# Reading a minibinder interface, mutant by mutant

The target is a bacterial polymerase beta nucleotidyltransferase domain-containing protein.

Target sequence: MAIDVTTLPEVARRVVAEIKEHPKVFAIFLFGSWARGEQMPISDVDIAVLLDNPNKSDEADIGSMYSPTVDVVLFHRLPIRIQFQVLKEGQPLFVRDEEKLKEVTFQVMRQYHEMEWFYRRYFEEVLR

Starting minibinder: MILRELLEKFYNSKDENEKKEILYEMYKELTKEVKKMISSKHPYSYNFYKVAFSILEKSKEWSIETKARFYEALIKTLEFDYENQ

A model of the two together, with the target as the first chain:
Amino acid sequence: MAIDVTTLPEVARRVVAEIKEHPKVFAIFLFGSWARGEQMPISDVDIAVLLDNPNKSDEADIGSMYSPTVDVVLFHRLPIRIQFQVLKEGQPLFVRDEEKLKEVTFQVMRQYHEMEWFYRRYFEEVLR
Amino acid sequence: MILRELLEKFYNSKDENEKKEILYEMYKELTKEVKKMISSKHPYSYNFYKVAFSILEKSKEWSIETKARFYEALIKTLEFDYENQ
Repeated sequence: MAIDVTTLPEVARRVVAEIKEHPKVFAIFLFGSWARGEQMPISDVDIAVLLDNPNKSDEADIGSMYSPTVDVVLFHRLPIRIQFQVLKEGQPLFVRDEEKLKEVTFQVMRQYHEMEWFYRRYFEEVLR
Repeated sequence: MILRELLEKFYNSKDENEKKEILYEMYKELTKEVKKMISSKHPYSYNFYKVAFSILEKSKEWSIETKARFYEALIKTLEFDYENQ
């Protein structure tokens, strides 16, 4: 299921190790250029963190765990289009709750395609 | 693709039993296509489709409405991947 985290730079591995200790974290995804194997030597490692029912303190805790070369984002704060890209093209680095991940995957997949259908019809009807 | 035809038949149907039969056909075709995506060993998509497959297995017990929403979303995801290959 998950990519072998040992293929990441040491600093990214330390960031992931710290994040997964937080009790509300149920999954961590690598996304962006590193997930696609398209990274440049100077590319930041992009990490999305999936939290179960977080409060503001939880978000602040996780948001503080970045490093100069590792970007940490809160999955639930991402636009739906990006959430879909993370799940579709990203690679799981850590999964604590597979059932929750399935639920989120279903919801994001449905929401993404429903919004794209609505957006496409809006442009076809309004801009024609 | 056969899945798009099944989806159209589902939405044109006015009979609940016919809708159930169409959803079962969609389930069978989706299972086949998702397994194909997994077996292709595409490095960026196969994990996604393994998760989708496990959801698809759970979907057998869902309501008609919930199945339709999931199956449609998965069909659109597959169409997107086929168009960008």

Every structure and outcome here reflects a computer prediction rather than a laboratory measurement.

## 1. F70V

Problem: Binder Phe70, in helix 4, rests against target Phe106 and Met109. Is F70V predicted to improve on the starting design, our first incumbent?

Solution: No, it is a step backward, with no reliable placement on the target. Valine is probably too short to cover these two hydrophobic side chains.

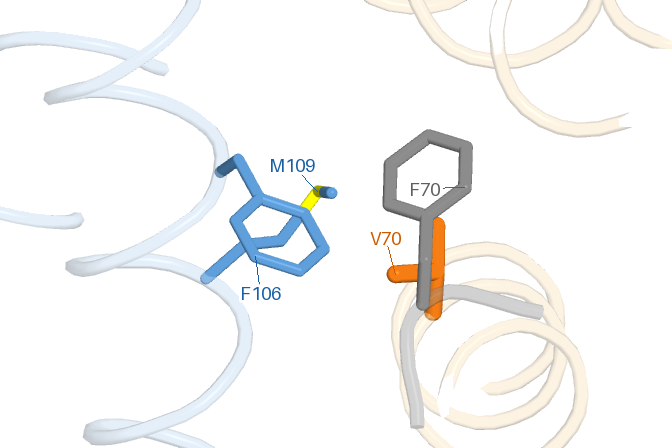
F70V beside target Phe106 and Met109, with the old side chain gray, the new one orange and target residues blue. Dashes in these pictures mark polar contacts in a single prediction; the description keeps to bonds found in a majority of the models.

## 2. T66K

Problem: Binder Thr66, also in helix 4, touches target Phe106. Does T66K favor binding or disfavor it?

Solution: It favors predicted binding, and this mutant becomes the incumbent. Lys66 still meets Phe106, and the backbone of binder Thr77 gains a hydrogen bond to target His113. Lysine's long hydrocarbon stem may suit the aromatic ring, and lysine generally fits a helix better than threonine.

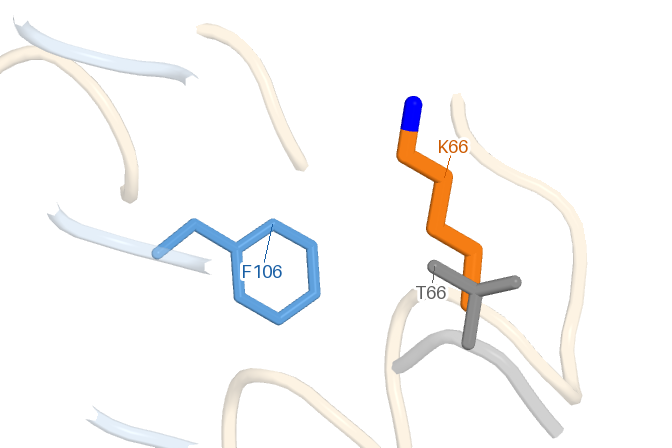
T66K beside target Phe106.

## 3. W62L+F70M

Problem: The binder's loop residue Trp62 contacts target Phe106, while binder Phe70 spans Phe106 and Met109. Does W62L+F70M bind less well than the incumbent?

Solution: Yes, far less well in the prediction. Leu62 makes no lasting contact, and Met70 reaches only Phe106. Binder Lys66 and Arg69 lose their packing, and binder Pro43 loses its backbone hydrogen bond to target Gln91. Removing two aromatic side chains plausibly loosens the whole patch.

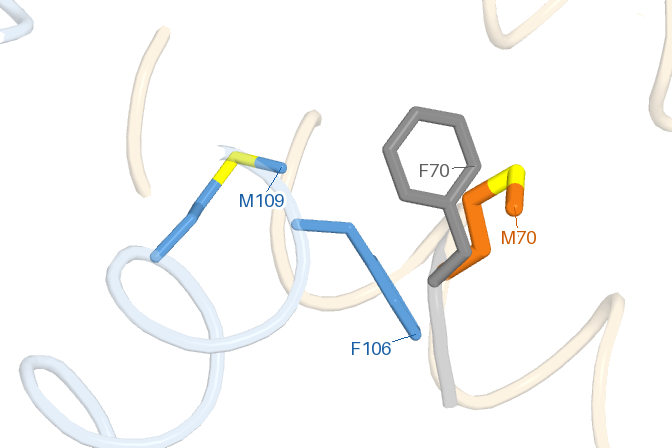
F70M beside target Phe106 and Met109.

## 4. N47L

Problem: Binder Asn47, in helix 3, hydrogen-bonds to target Gln91 and leans on Pro92. Is predicted binding better after N47L, or not?

Solution: It is far worse, and no convincing complex forms. Leucine is similar in size, but its side chain cannot hydrogen-bond, suggesting that this site needs a polar group.

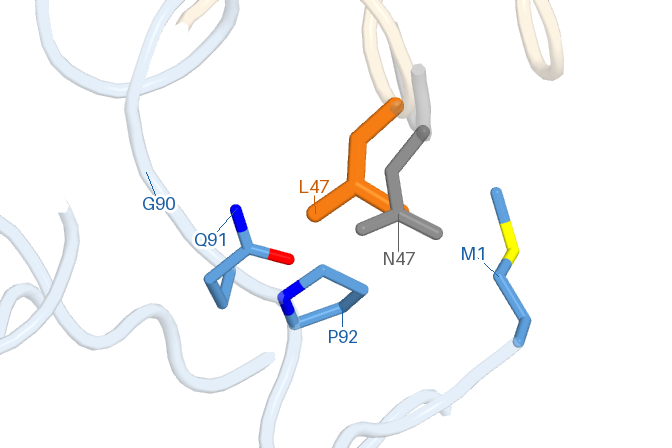
N47L, overlaid on the incumbent's pose, near target Met1, Gly90, Gln91 and Pro92.

## 5. L74T

Problem: Binder Leu74, in helix 4, sits against target Met109. What does L74T do to binding?

Solution: It weakens predicted binding. Thr74 only grazes Met109, probably because the shorter, more polar side chain cannot fill leucine's space.

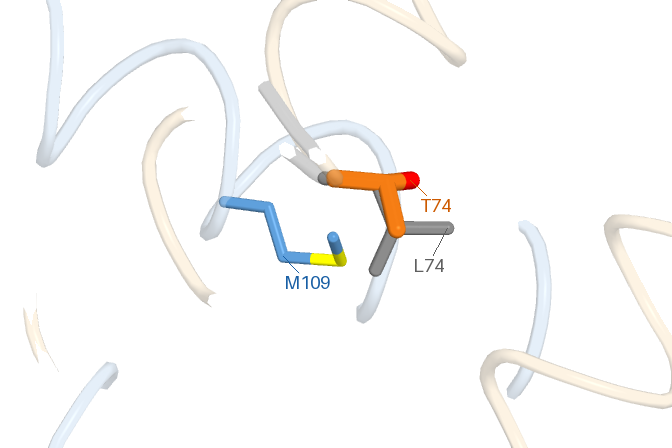
L74T beside target Met109.

## 6. Y44I+S54Y

Problem: The binder's loop residue Tyr44 lies against target Arg36 and Glu89, while Ser54, in binder helix 3, just brushes target Lys102. Does Y44I+S54Y weaken binding?

Solution: Yes, predicted binding falls sharply, and the binder's position becomes uncertain. Isoleucine may be a poor partner for charged neighbors, or the new tyrosine may crowd Lys102. The pair cannot separate these possibilities.

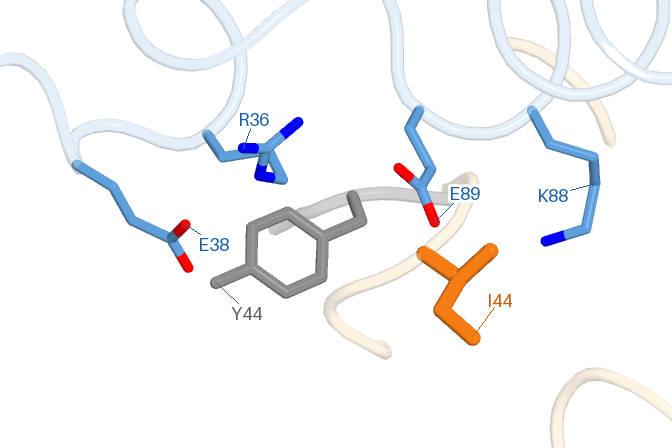
Y44I, overlaid on the incumbent's pose, near target Arg36, Glu38, Lys88 and Glu89.

## 7. S45A+L74M

Problem: Ser45, in a binder loop, hydrogen-bonds to target Lys88, and binder Leu74 contacts target Met109. Is S45A+L74M predicted to improve on the incumbent?

Solution: No, it is a large step backward, with no dependable bound arrangement. Alanine lacks the hydrogen-bonding hydroxyl, and methionine is more flexible than leucine. Either change could contribute.

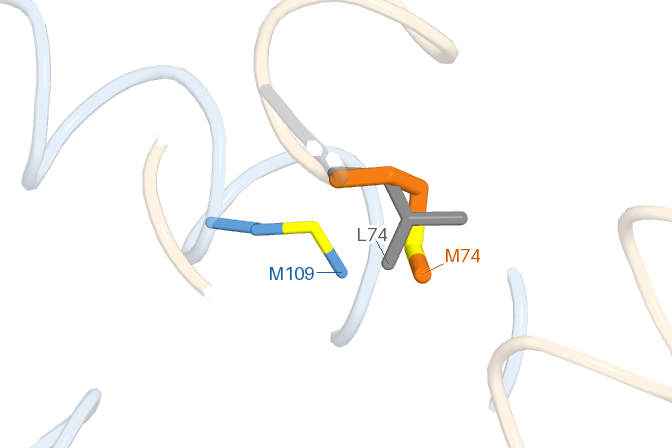
L74M, overlaid on the incumbent's pose, near target Met109.

## 8. L74E+K76F

Problem: In binder helix 4, Leu74 meets target Met109 and Lys76 meets target His113. Does L74E+K76F favor binding or disfavor it?

Solution: The prediction strongly disfavors this mutant and cannot place it reliably. Burying a charge beside Met109 is a likely cost, though the bulky Phe76 may share the blame.

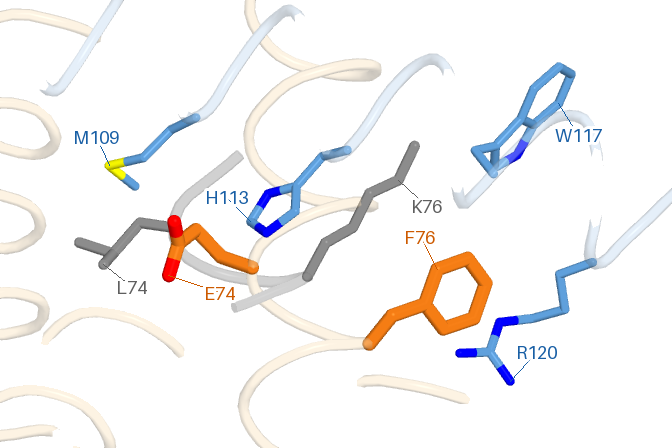
L74E+K76F with target Met109, His113, Trp117 and Arg120.

## 9. F48Q+F80G

Problem: Binder Phe48, in helix 3, nestles among target Leu87, Lys88, Thr105 and Met109. Binder Phe80, in helix 4, skims target Tyr112 and His113. Does F48Q+F80G bind less well than the incumbent?

Solution: Yes, it is predicted to bind far less well, with no clear docking position. Glutamine probably suits this largely hydrophobic pocket poorly, and glycine may also destabilize helix 4.

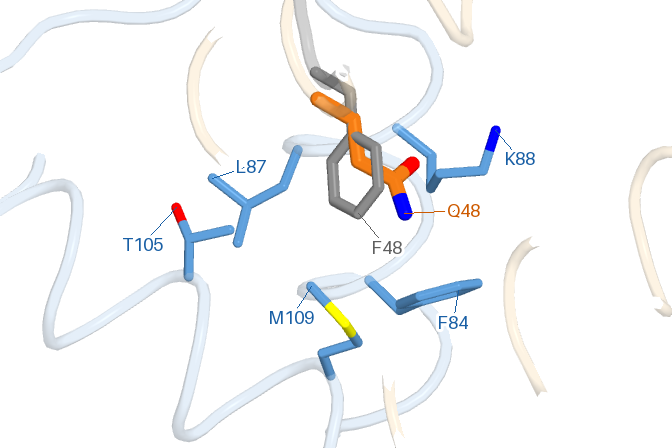
F48Q, overlaid on the incumbent's pose, near target Phe84, Leu87, Lys88, Thr105 and Met109.

## 10. V51I+R69I

Problem: Binder Val51, in helix 3, touches target Lys102 and Thr105. Binder Arg69, in helix 4, lies against target Arg110. Is predicted binding better after V51I+R69I, or not?

Solution: Better, yes, and both mutations join T66K in the incumbent. Ile51 contacts target Leu101 and Thr105, and Ile69 contacts target Phe106 and Arg110, although binder Pro43 loses its bond to target Gln91. Added hydrophobic packing and relief of repulsion between the arginines may both help.

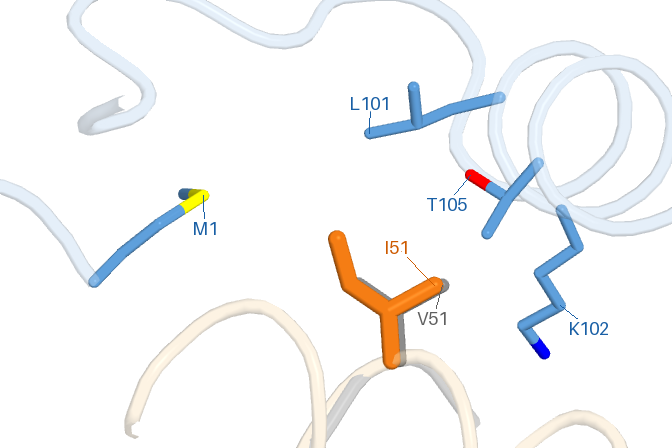
V51I among target Met1, Leu101, Lys102 and Thr105.

## 11. A73S+F80E

Problem: In binder helix 4, Ala73 touches target Met109, while Phe80 now has no consistent partner. What does A73S+F80E do to binding?

Solution: It strengthens predicted binding, and both mutations carry forward. Ser73 keeps the Met109 contact, and its backbone hydrogen-bonds to target His113. Glu80 rests against target Tyr112 and hydrogen-bonds to it. Elsewhere, binder Ser45 engages target Lys88 more fully, and binder Phe48 reaches target Phe84. The added polar contacts may explain the gain, but neither mutation is tested alone.

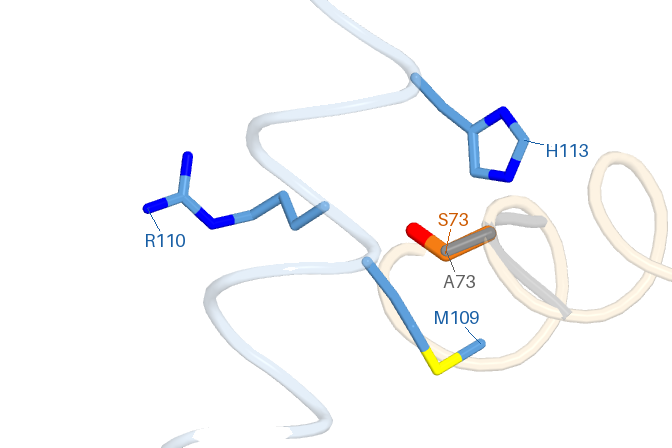
A73S near target Met109, Arg110 and His113.

## 12. L74Y+K76G

Problem: Binder Leu74 and Lys76 still contact target Met109 and His113, respectively. Does L74Y+K76G weaken binding?

Solution: Yes, the predicted loss is large. Tyr74 keeps touching Met109 and binder Ile55 picks up target Phe106, but Gly76 hardly reaches His113. Glycine may loosen the helix, and tyrosine may be too bulky for its site.

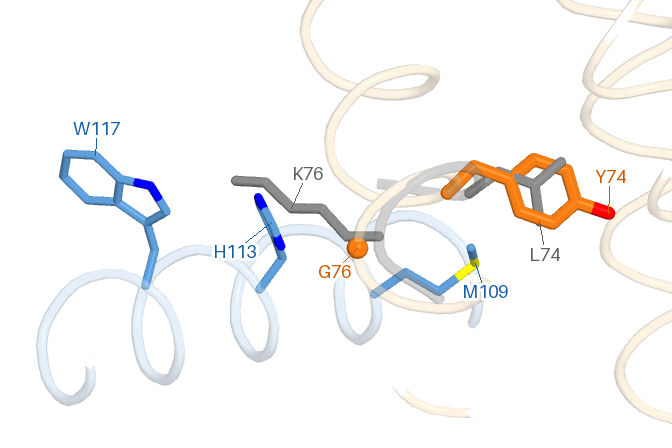
L74Y+K76G with target Met109, His113 and Trp117.

## 13. D81E

Problem: Binder Asp81, in helix 4, forms a salt bridge with target Lys88. Is D81E predicted to improve on the incumbent?

Solution: No, they are roughly equal, so Asp81 stays. Glu81 preserves the bridge, while binder Phe48 slips away from target Phe84. Either length of acidic side chain apparently serves.

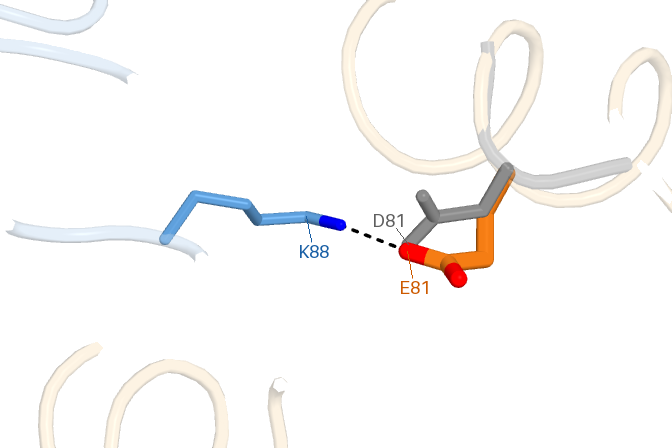
D81E beside target Lys88.

## 14. N47E+K76S

Problem: Binder Asn47 engages target Gln91 and Pro92, and binder Lys76 rests on target His113. Does N47E+K76S favor predicted binding or disfavor it?

Solution: Neither, it seems, and the incumbent stays. Glu47 keeps the Pro92 contact and trades Gln91 for target Ala2, touching it and hydrogen-bonding to its backbone. Ser76 still meets His113, though binder Phe48 loses target Phe84. The replacement hydrogen bond may explain why position 47 tolerates glutamate but not leucine.

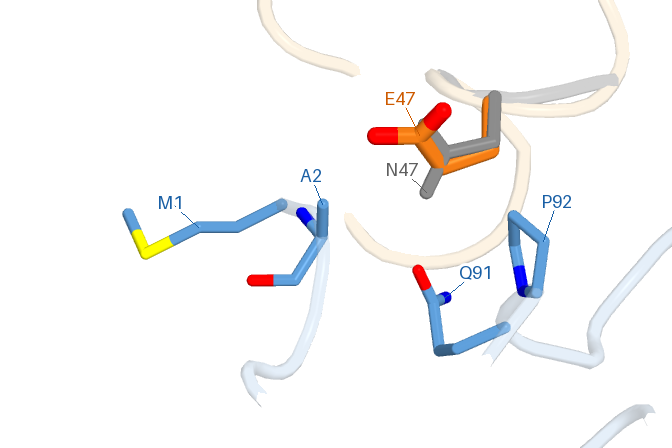
N47E near target Met1, Ala2, Gln91 and Pro92.

## 15. S45F+I69Y

Problem: Binder Ser45 hydrogen-bonds to both the backbone and side chain of target Lys88. Binder Ile69 spans target Phe106 and Arg110. Does S45F+I69Y bind less well than the incumbent?

Solution: Yes, less well by prediction. Phe45 touches Lys88 without either bond, and Tyr69 keeps only Arg110. Binder Phe48 and Tyr49 lose target Met109 and Lys88, respectively. These losses apparently outweigh the restored bond from binder Pro43 to target Gln91.

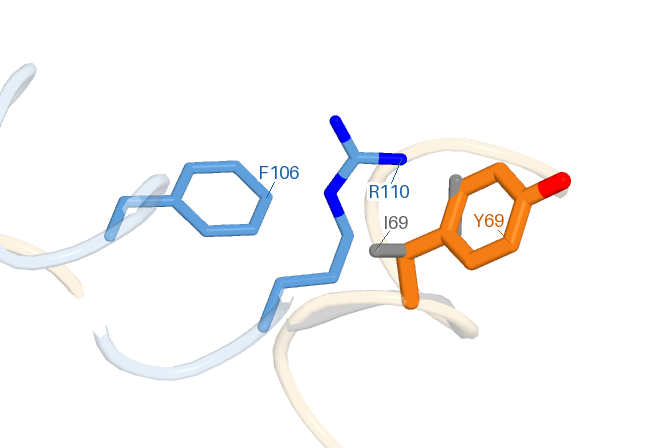
I69Y beside target Phe106 and Arg110.

## 16. I69N+E80P

Problem: Binder Ile69 contacts target Phe106 and Arg110, and binder Glu80 hydrogen-bonds to target Tyr112. Is predicted binding better after I69N+E80P, or not?

Solution: It is worse. Asn69 retains only Arg110, Pro80 has no stable partner, and binder Ser73 and Thr77 lose their backbone bonds to target His113. Proline may distort the helix, while asparagine offers Phe106 little hydrophobic surface.

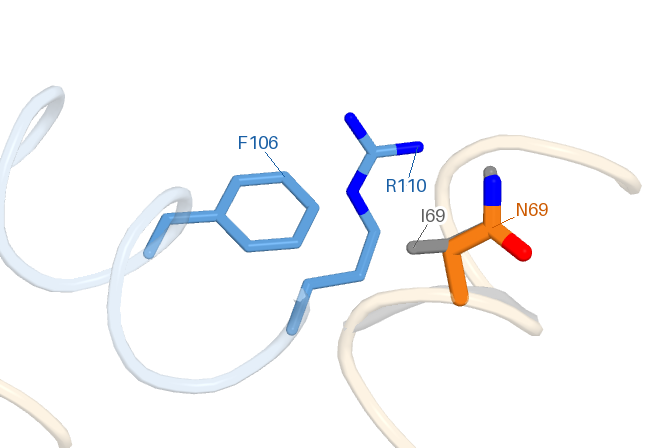
I69N beside target Phe106 and Arg110.

## 17. F70Y

Problem: Binder Phe70 covers target Phe106 and Met109. What does F70Y do to binding?

Solution: Nothing notable; predicted binding holds steady, and Phe70 stays. Tyr70 keeps both contacts, though binder Phe48 loses target Phe84. Set beside F70V, this suggests that the aromatic ring matters and a hydroxyl is tolerated.

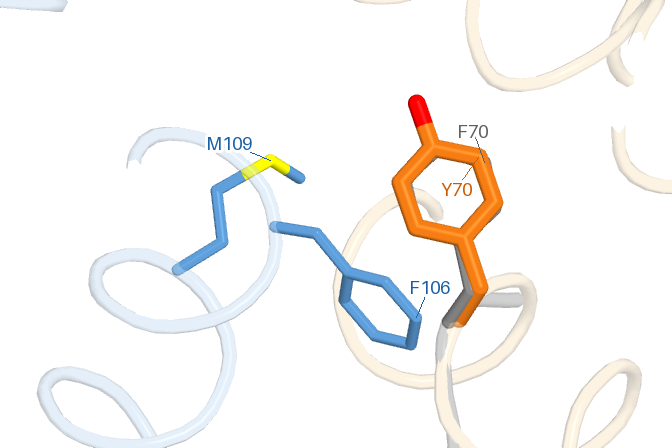
F70Y beside target Phe106 and Met109.

## What this target wants

The best design is mutant 11, carrying V51I+T66K+R69I+A73S+F80E. It is predicted to bind far better than the starting design, with a confidently modelled interface.

Final sequence: MILRELLEKFYNSKDENEKKEILYEMYKELTKEVKKMISSKHPYSYNFYKIAFSILEKSKEWSIEKKAIFYESLIKTLEEDYENQ

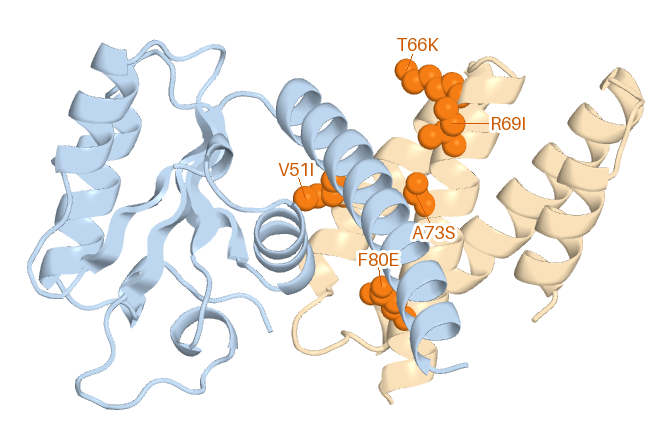
The final complex, with the target pale blue, the binder pale orange and side chains that differ from the start as orange spheres.

The predictions favor a hydrophobic core on binder helices 3 and 4. Phe48 fills the pocket around target Leu87 and Thr105, while Trp62, an aromatic ring at 70 and Leu74 together cover target Phe106 and Met109. Lysine is favored over threonine at binder position 66, and isoleucines at 51 and 69 help as a pair.

Around that core, they favor polar partners: binder Tyr44 near target Arg36 and Glu38, Ser45 and an acid at 81 facing target Lys88, and a hydrogen-bonding side chain at 47. Binder Ser73 and Glu80 help together, near target His113 and Tyr112.

The clearest things to avoid in the binder are valine at 70, threonine at 74 and leucine at 47. Less directly, the paired mutants' predictions argue against removing the rings at 44, 48 and 62, dropping the hydroxyl at 45, putting charge or bulk at 74, and placing glycine or proline in helix 4.